Designing an antibody against DivK

The target is the bacterial polar-differentiation response regulator DivK, whose residues carry no prefix: MAKILIVEDTPANMRLLIVILEKAGHRLLLAPVASEGILIAQQEQPDLILMDVQLPGMNGLEATRLLKADPVTQGIPVIAITAFAMSGDKEYFINAGCDGYLAKPIRYKELLAAVENALKK

The starting antibody Fv has heavy (H:) and light (L:) chains, each numbered sequentially: VH: QVQLQQSGTELKKPGASVKISCKATGYDITKYLLEWIKQRPGHGLEWIGEIFPILDYINYNENFKGKATFTANTSSNTVYMQLSSLTSEDSAVYYCARLNDDDGPRYWGQGTLVTVSA VL: DIVMTQSQKFMSTSVGDRVSVTCKASQNVYNMLAWYQEKPGQSPKTLIYSANKRASGVPDRFTGSASGTDFTLTITNVQSEDLAEYFCQQEFKTPYTFGGGTKLEIK

A model of the two together, with the target as the first chain:
């Protein structure tokens, strides 16, 4: 059981993440806006953050960089969720500070595996 | 192409039960979130709940706990909703809908009319 | 439960007009709001999702907008086939509640 923050503005994607992760026994924090996600991460200290890269306003890569630059949140693993699936893009997101990534559309087995791997630290 | 085909019109007496089917073509119904929605004339739409069969996940709106029961049959690619202890307030059109797994709209069934009258 | 209020139950308009259907949430639902169109004898159809994103195949005369907890579906250049009931739904927190609907009549 882990405390997981989901930063996602799309209702369909948010619902899917909620269903899969609640069924797996995790406690969820929800942020449809990246700036609120950063505040929740600072205040609630989740064990993991799922960060949609394509967010209106502040994008998820920028939010990840802010989280990793802040001593309060820099230790929290971040998995990026992205529509980009080109070869080589994986290393880009990992080098930008993400601890993993998932391509859309989200597959439940891939999500659970990524979450388990990130929680191992 | 994704299609959701619901069972036909039901005429029931108060106190009976009814079981509405929602059969999918074009995808495996057990691997996606599916929801049920009630529409009474003049009362708009009510979200009944959702089922994700492969995860054994079901979440009911509190107002429908004890009224609605969701089940799935993987061999027939069908989800069911049973309504128990029918009253006139259960007279409505019932829709199943599949959540889109990307950024887009739901797929809707055609609706099932249930009429409860003495 | 989050209450979604559509204060106008009926609206009447003419072909070519501009109309706005409104919906107010009882608490912050962010942009997690959808608009549906239900024509007589048909299933509901998604017009707008995520408050302002048009569903595939929906004409660009349909637009969604939001200000805080106030949401608006705007229809420009109204067509006779726009005769329908329009519903909002919040998709932020279960139960995913709907507004009471607005019936649009076209002359």
């Amino acid at each position: 059981m882990a405390k997981i923050l989901i930063v996602e503005d799309t209702p369909a994607n948010m619902r899917l993440l909620i269903v899969i992760l609640e069924k797996a026994g995790h406690r969820l924090l929800l942020a449809p806006v990246a700036s609120e996600g950063i505040l929740i991460a600072q205040q609630e200290q989740p064990d993991l953050i799922l960060m949609d890269v394509q967010l209106p306003g502040m994008n998820g890569l920028e939010a990840t960089r802010l989280l990793k630059a802040d001593p309060v949140t820099q230790g929290i693993p971040v998995i990026a969720i992205t529509a980009f699936a080109m070869s080589g893009d994986k290393e880009y997101f990992i080098n930008a500070g993400c601890d993993g990534y998932l391509a859309k559309p989200i597959r439940y087995k891939e999500l659970l595996a990524a979450v388990e791997n990130a929680l191992k630290k | 192409q994704v299609q959701l085909q619901q069972s036909g019109t039901e005429l029931k007496k108060p106190g009976a039960s009814v079981k509405i089917s929602c059969k999918a073509t074009g995808y495996d119904i057990t691997k996606y979130l599916l929801e049920w929605i009630k529409q009474r004339p003049g009362h708009g739409l009510e979200w009944i709940g959702e089922i994700f069969p492969i995860l054994d996940y079901i979440n009911y709106n509190e107002n429908f706990k004890g009224k609605a029961t969701f089940t799935a049959n993987t061999s027939s690619n069908t989800v069911y909703m049973q309504l128990s202890s029918l009253t006139s307030e259960d007279s409505a059109v019932y829709y199943c809908a599949r959540l889109n797994d990307d950024d887009g709209p739901r797929y809707w069934g055609q609706g099932t009319l249930v009429t409860v009258s003495a | 439960d989050i209450v979604m209020t559509q204060s106008q139950k009926f609206m009447s308009t003419s072909v070519g007009d501009r109309v706005s259907v409104t919906c107010k949430a009882s608490q912050n639902v962010y942009n997690m709001l959808a608009w549906y169109q239900e024509k007589p004898g048909q299933s509901p159809k998604t017009l707008i999702y995520s408050a302002n994103k048009r569903a595939s195949g929906v004409p660009d005369r349909f637009t969604g907008s939001a200000s805080g907890t106030d949401f608006t579906l705007t229809i420009t250049n109204v067509q006779s086939e726009d005769l329908a009931e329009y519903f909002c739904q919040q998709e932020f927190k279960t139960p995913y509640t709907f507004g009471g609907g607005t019936k649009l009549e076209i002359k």

Every structure and outcome here reflects a computed prediction of the interface, not a laboratory measurement.

Step 1. H:L55F, in CDR-H2, lowers predicted affinity relative to the starting design. Like leucine, phenylalanine rests against target I20 and Y108 and makes a backbone hydrogen bond to K23, but H:L33 loses its contact with V19. The larger ring may disturb neighboring packing without adding any of its own.

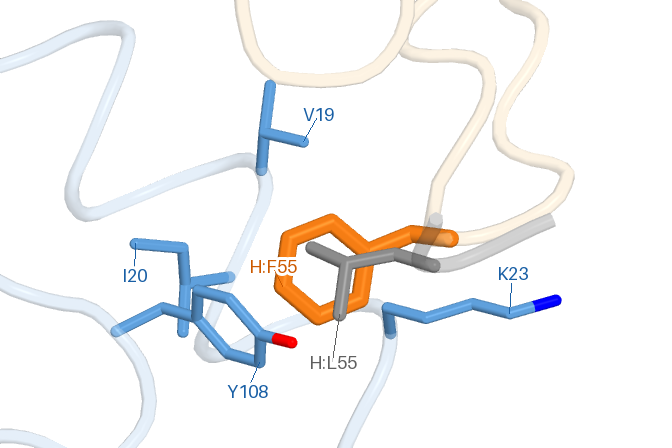
H:L55F is shown with the old side chain in gray, the new one in orange, and target V19, I20, K23 and Y108 in blue. Only one of the repeated predictions is pictured each time, with dashes for its possible hydrogen bonds; a bond that most other predictions lack is treated as absent in the text.

Step 2. With H:L55I, predicted affinity is about the same. Isoleucine keeps I20 and Y108 and adds packing against V19 and K23, while H:F52 reaches I20. The backbone hydrogen bond to K23 disappears, perhaps offsetting these gains. The starting design remains the current lead.

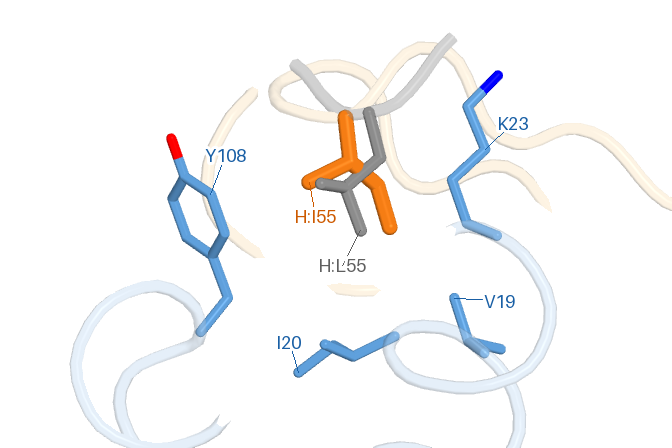
H:L55I is shown with target V19, I20, K23 and Y108.

Step 3. H:D101S, in CDR-H3, leaves predicted affinity essentially unchanged and is not kept. Aspartate only grazes N13 and P105, and serine grazes just N13, so the negative charge seems to contribute little.

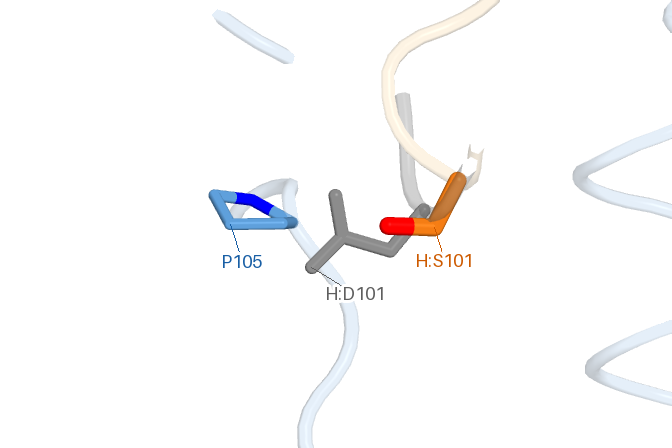
H:D101S is shown near target P105.

Step 4. Combining H:D103L in CDR-H3 with L:E91M in CDR-L3 makes predicted affinity much lower. In the current lead, H:D103 touches T10, while L:E91 lies against P11 and forms a salt bridge with R15. The mutant cannot be placed reliably on the target. Removing a charge partner of R15 is a plausible cause, but the two mutations cannot be separated.

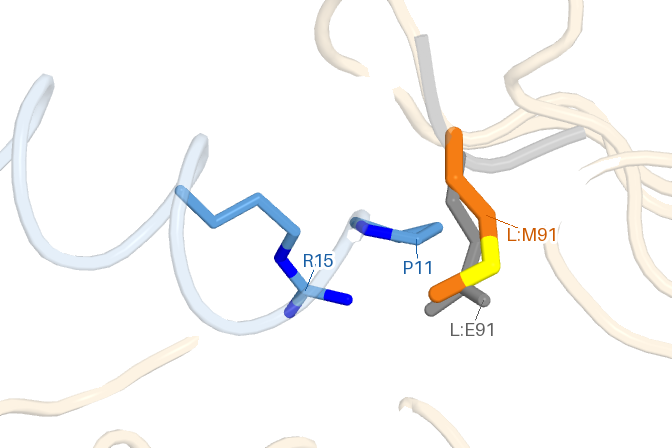
L:E91M is shown with target P11 and R15.

Step 5. H:K31E in CDR-H1 and H:D101Q together give higher predicted affinity. H:K31 has no stable target contact, whereas glutamate brushes R107 and Y108, putting a negative charge near the arginine. Glutamine, longer than aspartate and neutral, reaches far enough to pack against L16. Either change could account for the gain, and both enter the current lead.

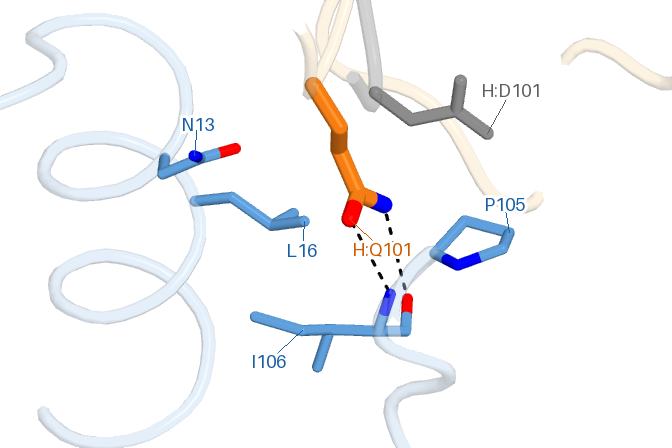
H:D101Q is shown with target N13, L16, P105 and I106.

Step 6. Predicted affinity is lower with H:L99F in CDR-H3. The ring meets the same residues as leucine, A12 and R15, but H:Q101 loses its contact with L16. Extra bulk against this target helix may displace the nearby part of the loop. Leucine stays.

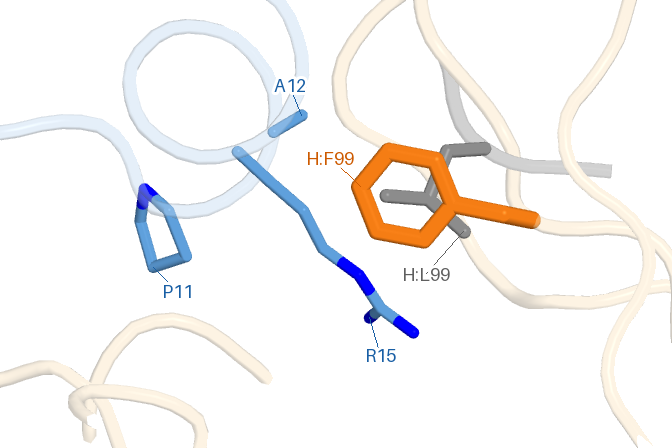
H:L99F is shown with target P11, A12 and R15.

Step 7. H:I54Y, in CDR-H2, also lowers predicted affinity. Tyrosine preserves the packing against Y108 and adds a hydrogen bond to it, and H:E31 gains a salt bridge with R107. Meanwhile, H:D56 loses its backbone hydrogen bond to K23. The contacts do not readily explain the result, a reminder that added polar bonds need not improve a design.

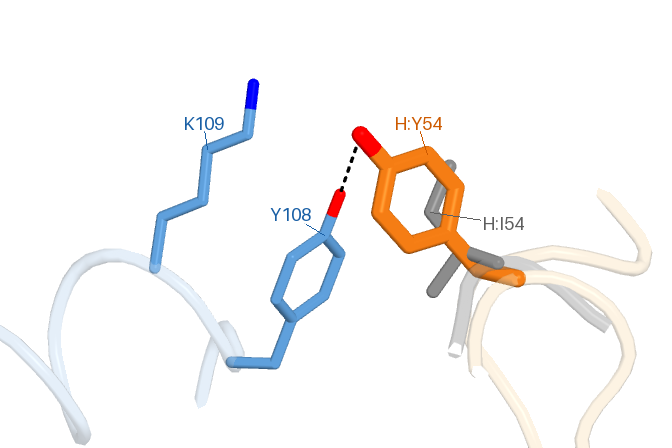
H:I54Y is shown with target Y108 and K109.

Step 8. H:L33V in CDR-H1, with L:N31D and L:M32S in CDR-L1, gives much lower predicted affinity. Beforehand, H:L33 lies against R15 and V19, L:N31 skims D9, and L:M32 covers D9, P11, M14 and P32. No dependable binding geometry emerges afterward. Shortening two hydrophobic side chains may remove needed packing, and the new aspartate may repel D9, but the individual effects are unknown.

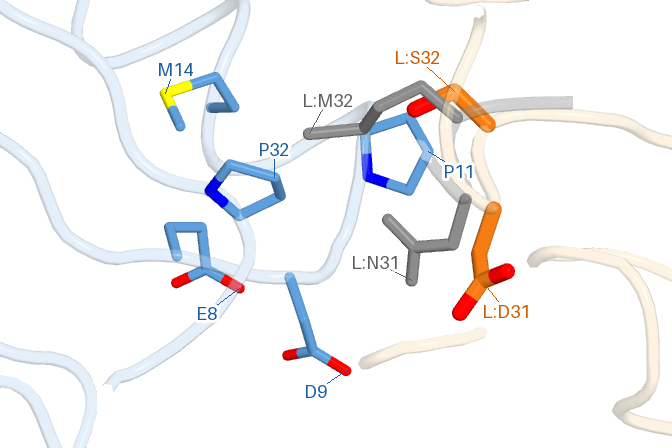
L:M32S and L:N31D are shown with target E8, D9, P11, M14 and P32.

Step 9. For H:L99Y with H:Q101H, predicted affinity is lower. Tyrosine retains A12 and R15 and hydrogen bonds to the backbone of P11 and A12. Histidine makes only glancing contact with A12, N13 and L16, where glutamine packs against L16. H:Y57 gains K23, but H:L55 loses its backbone hydrogen bond to that residue and L:E91 leaves P11. As in step 6, a ring at H:99 may crowd its neighbors, though histidine could share the cost.

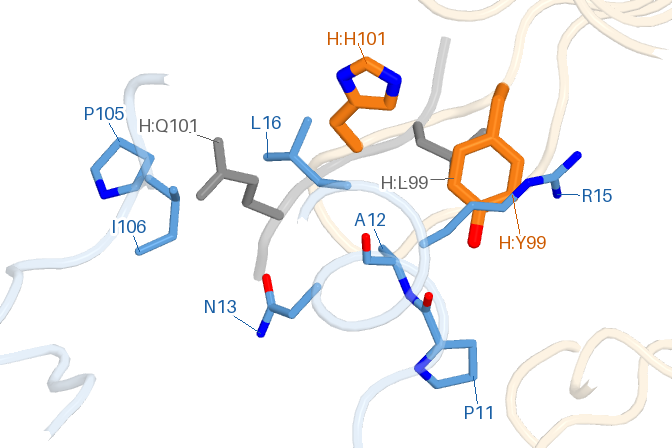
H:L99Y and H:Q101H are shown with target residues including P11, A12, N13, R15 and L16.

Step 10. L:T94V, in CDR-L3, yields higher predicted affinity and joins the current lead. Threonine has no persistent target contact, while the similarly sized but nonpolar valine packs against R15. The surroundings rearrange: H:Y57 gains a hydrogen bond to R15, and H:L99 trades R15 for P11. The H:E35 salt bridge to R15 and the H:D56 backbone hydrogen bond to K23 are lost. Better packing around the arginine may outweigh those losses.

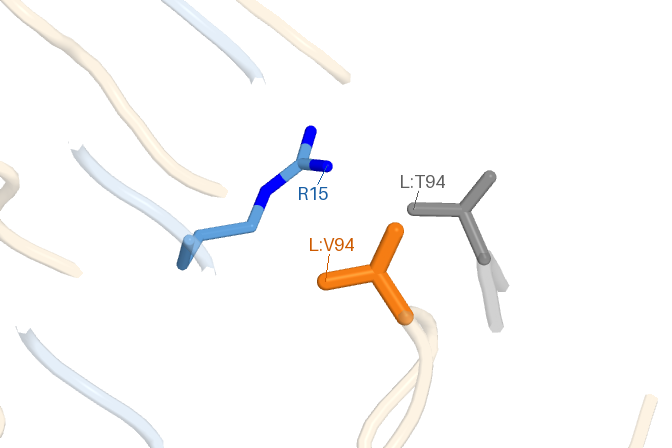
L:T94V is shown with target R15.

Step 11. Pairing H:F52M in CDR-H2 with L:M32R leaves predicted affinity much lower. H:M52 preserves the contacts with L16 and I20. L:R32 keeps D9 and P11 and hydrogen bonds to the backbone of E8 and D9, but gives up target P32. L:F92 also loses P32, and L:Y30 loses V33. This loosened light-chain patch may be responsible, although a cost from H:F52M cannot be excluded.

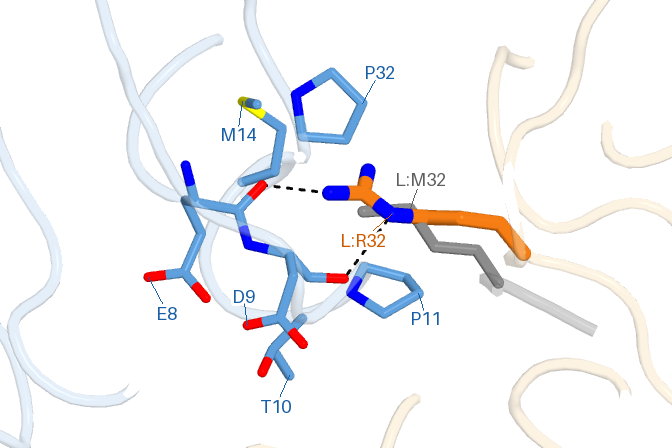
L:M32R is shown with target E8, D9, T10, P11, M14 and P32.

Step 12. H:F52I, H:I54S and the CDR-L3 mutation L:Y96E together give much lower predicted affinity. The smaller H:I52 merely grazes L16 and V19, replacing firm contact with L16 and I20, and H:S54 hardly reaches Y108. H:L33 loses R15 and V19, and H:L55 loses I20. L:E96 forms a salt bridge with R15, which tyrosine only brushes, and H:L99, L:N31 and L:M32 gain contacts too. These additions apparently cannot replace the heavy chain's hydrophobic packing.

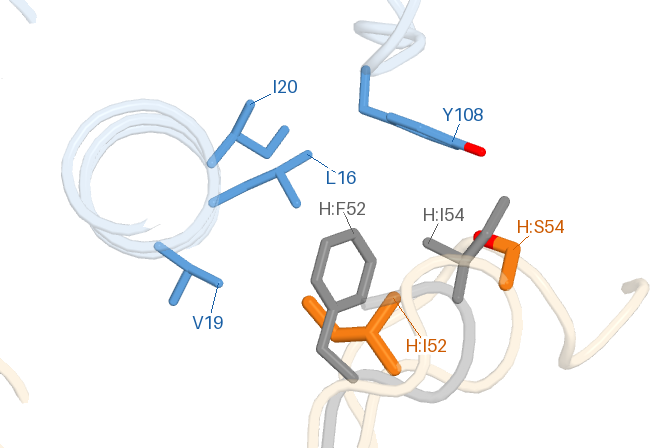
H:F52I and H:I54S are shown with target L16, V19, I20 and Y108.

Step 13. With H:F52L, H:L55I and the CDR-L3 mutation L:F92W, predicted affinity is higher, and all three pass into the current lead. H:L52 keeps L16 and H:I55 keeps K23 and Y108, but both release I20, and the backbone hydrogen bond to K23 goes. The broader tryptophan covers target L30 as well as P32. H:E31 gains a hydrogen bond to the Y108 backbone, and H:Q101 packs against N13. The added aromatic surface is an appealing explanation, but it is not tested alone.

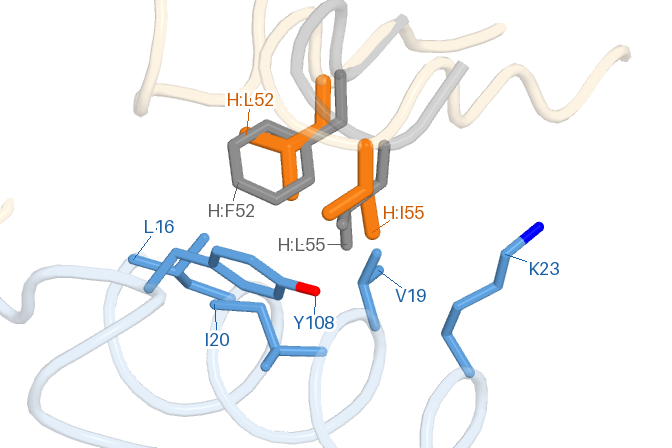
H:L55I and H:F52L are shown with target L16, V19, I20, K23 and Y108.

Step 14. H:Q101V leaves predicted affinity about level, so glutamine stays. Valine loses the packing against N13 but preserves the contact with A12 and the backbone hydrogen bond to N13. A bond made through the backbone can survive a side-chain swap, which may explain the tolerance.

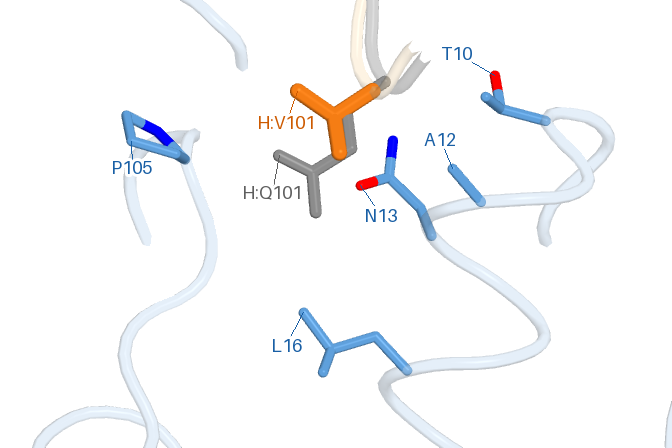
H:Q101V is shown with target T10, A12, N13, L16 and P105.

Step 15. H:L33F with H:L99H makes predicted affinity much lower. Both keep their partners: R15, L16 and V19 for H:33, and P11 and A12 for H:99. Elsewhere, H:I55 gains I20 and H:Q101 loses its packing against N13. These modest changes do not explain so large a drop, though rigid rings may fit poorly in spaces suited to leucine.

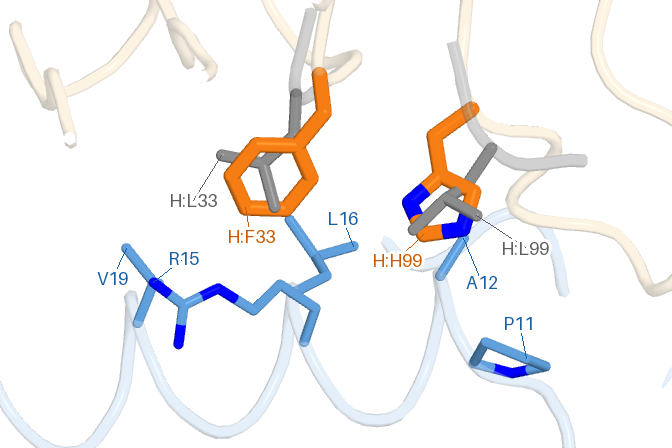
H:L33F and H:L99H are shown with target P11, A12, R15, L16 and V19.

Step 16. L:M32R, now on its own, lowers predicted affinity. Arginine again hydrogen bonds to the backbone of E8 and D9 while abandoning target P32. H:I55 gains a backbone hydrogen bond to K23 and L:W92 reaches M14, but H:Q101 no longer packs against N13. Despite the nearby acids, this site seems to prefer a nonpolar side chain spanning the prolines.

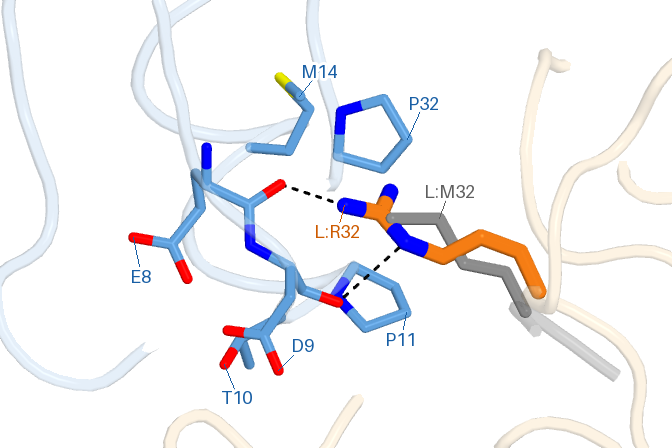
L:M32R is shown beside target E8, D9, T10, P11, M14 and P32.

Step 17. H:I55P and H:Y57L in CDR-H2, with L:Y30R in CDR-L1, give lower predicted affinity. Proline keeps Y108 but loses K23. H:L57 touches V19, I20 and K23 but cannot make tyrosine's hydrogen bond to R15. L:R30 keeps P32 and replaces a hydrogen bond to E36 with a salt bridge. The antibody shifts: H:E35 and H:L99 regain R15 and H:L52 reaches I20, while H:E31 leaves R107 and Y108 and H:L99 leaves P11. With so much moving, no single mutation can be blamed.

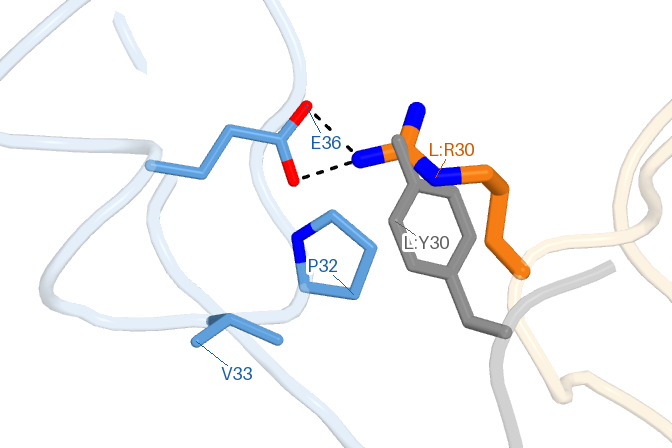
L:Y30R is shown with target P32, V33 and E36.

The best design is the lead from step 13, with much higher predicted affinity than the start and a confidently modelled interface. It carries H:K31E, H:F52L, H:L55I, H:D101Q, L:F92W and L:T94V: VH: QVQLQQSGTELKKPGASVKISCKATGYDITEYLLEWIKQRPGHGLEWIGEILPIIDYINYNENFKGKATFTANTSSNTVYMQLSSLTSEDSAVYYCARLNQDDGPRYWGQGTLVTVSA VL: DIVMTQSQKFMSTSVGDRVSVTCKASQNVYNMLAWYQEKPGQSPKTLIYSANKRASGVPDRFTGSASGTDFTLTITNVQSEDLAEYFCQQEWKVPYTFGGGTKLEIK

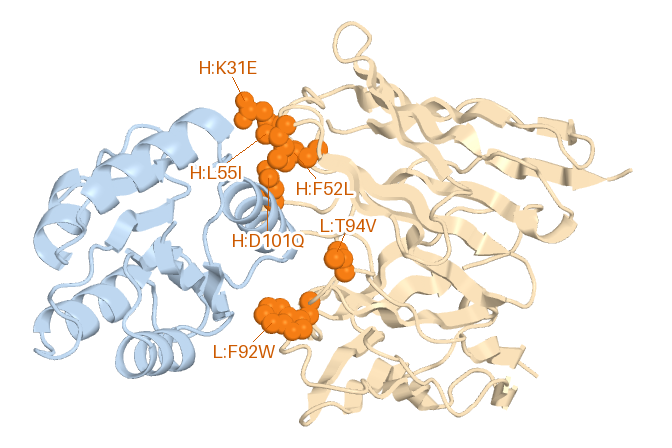
The whole final complex is shown with the target in pale blue, the binder in pale orange, and side chains that differ from the start as orange spheres.

Against DivK, the predictions favor surrounding R15 with both polar and nonpolar partners: an acid at H:50 for a salt bridge, tyrosine at H:57 for a hydrogen bond, and packing from H:L33, L:V94 and L:Y96. Along the same helix, they favor leucines at H:33, H:52 and H:99, covering P11, A12, L16 and V19. Aliphatic side chains at H:54 and H:55 suit Y108, with H:E31 beside R107, while H:101 accepts glutamine or valine. Around target P32, the favored set is methionine at L:32, tryptophan at L:92 and a tyrosine at L:30 that hydrogen bonds to E36.

The predictions disfavor the aromatic replacements tried at H:54, H:55 and H:99, and arginine at L:32. They also disfavor the combinations that shrink H:33 with L:32, shrink H:52 with H:54, or remove the acids at H:103 and L:91 together. Above all, they favor preserving close hydrophobic packing over trading it for new hydrogen bonds or salt bridges.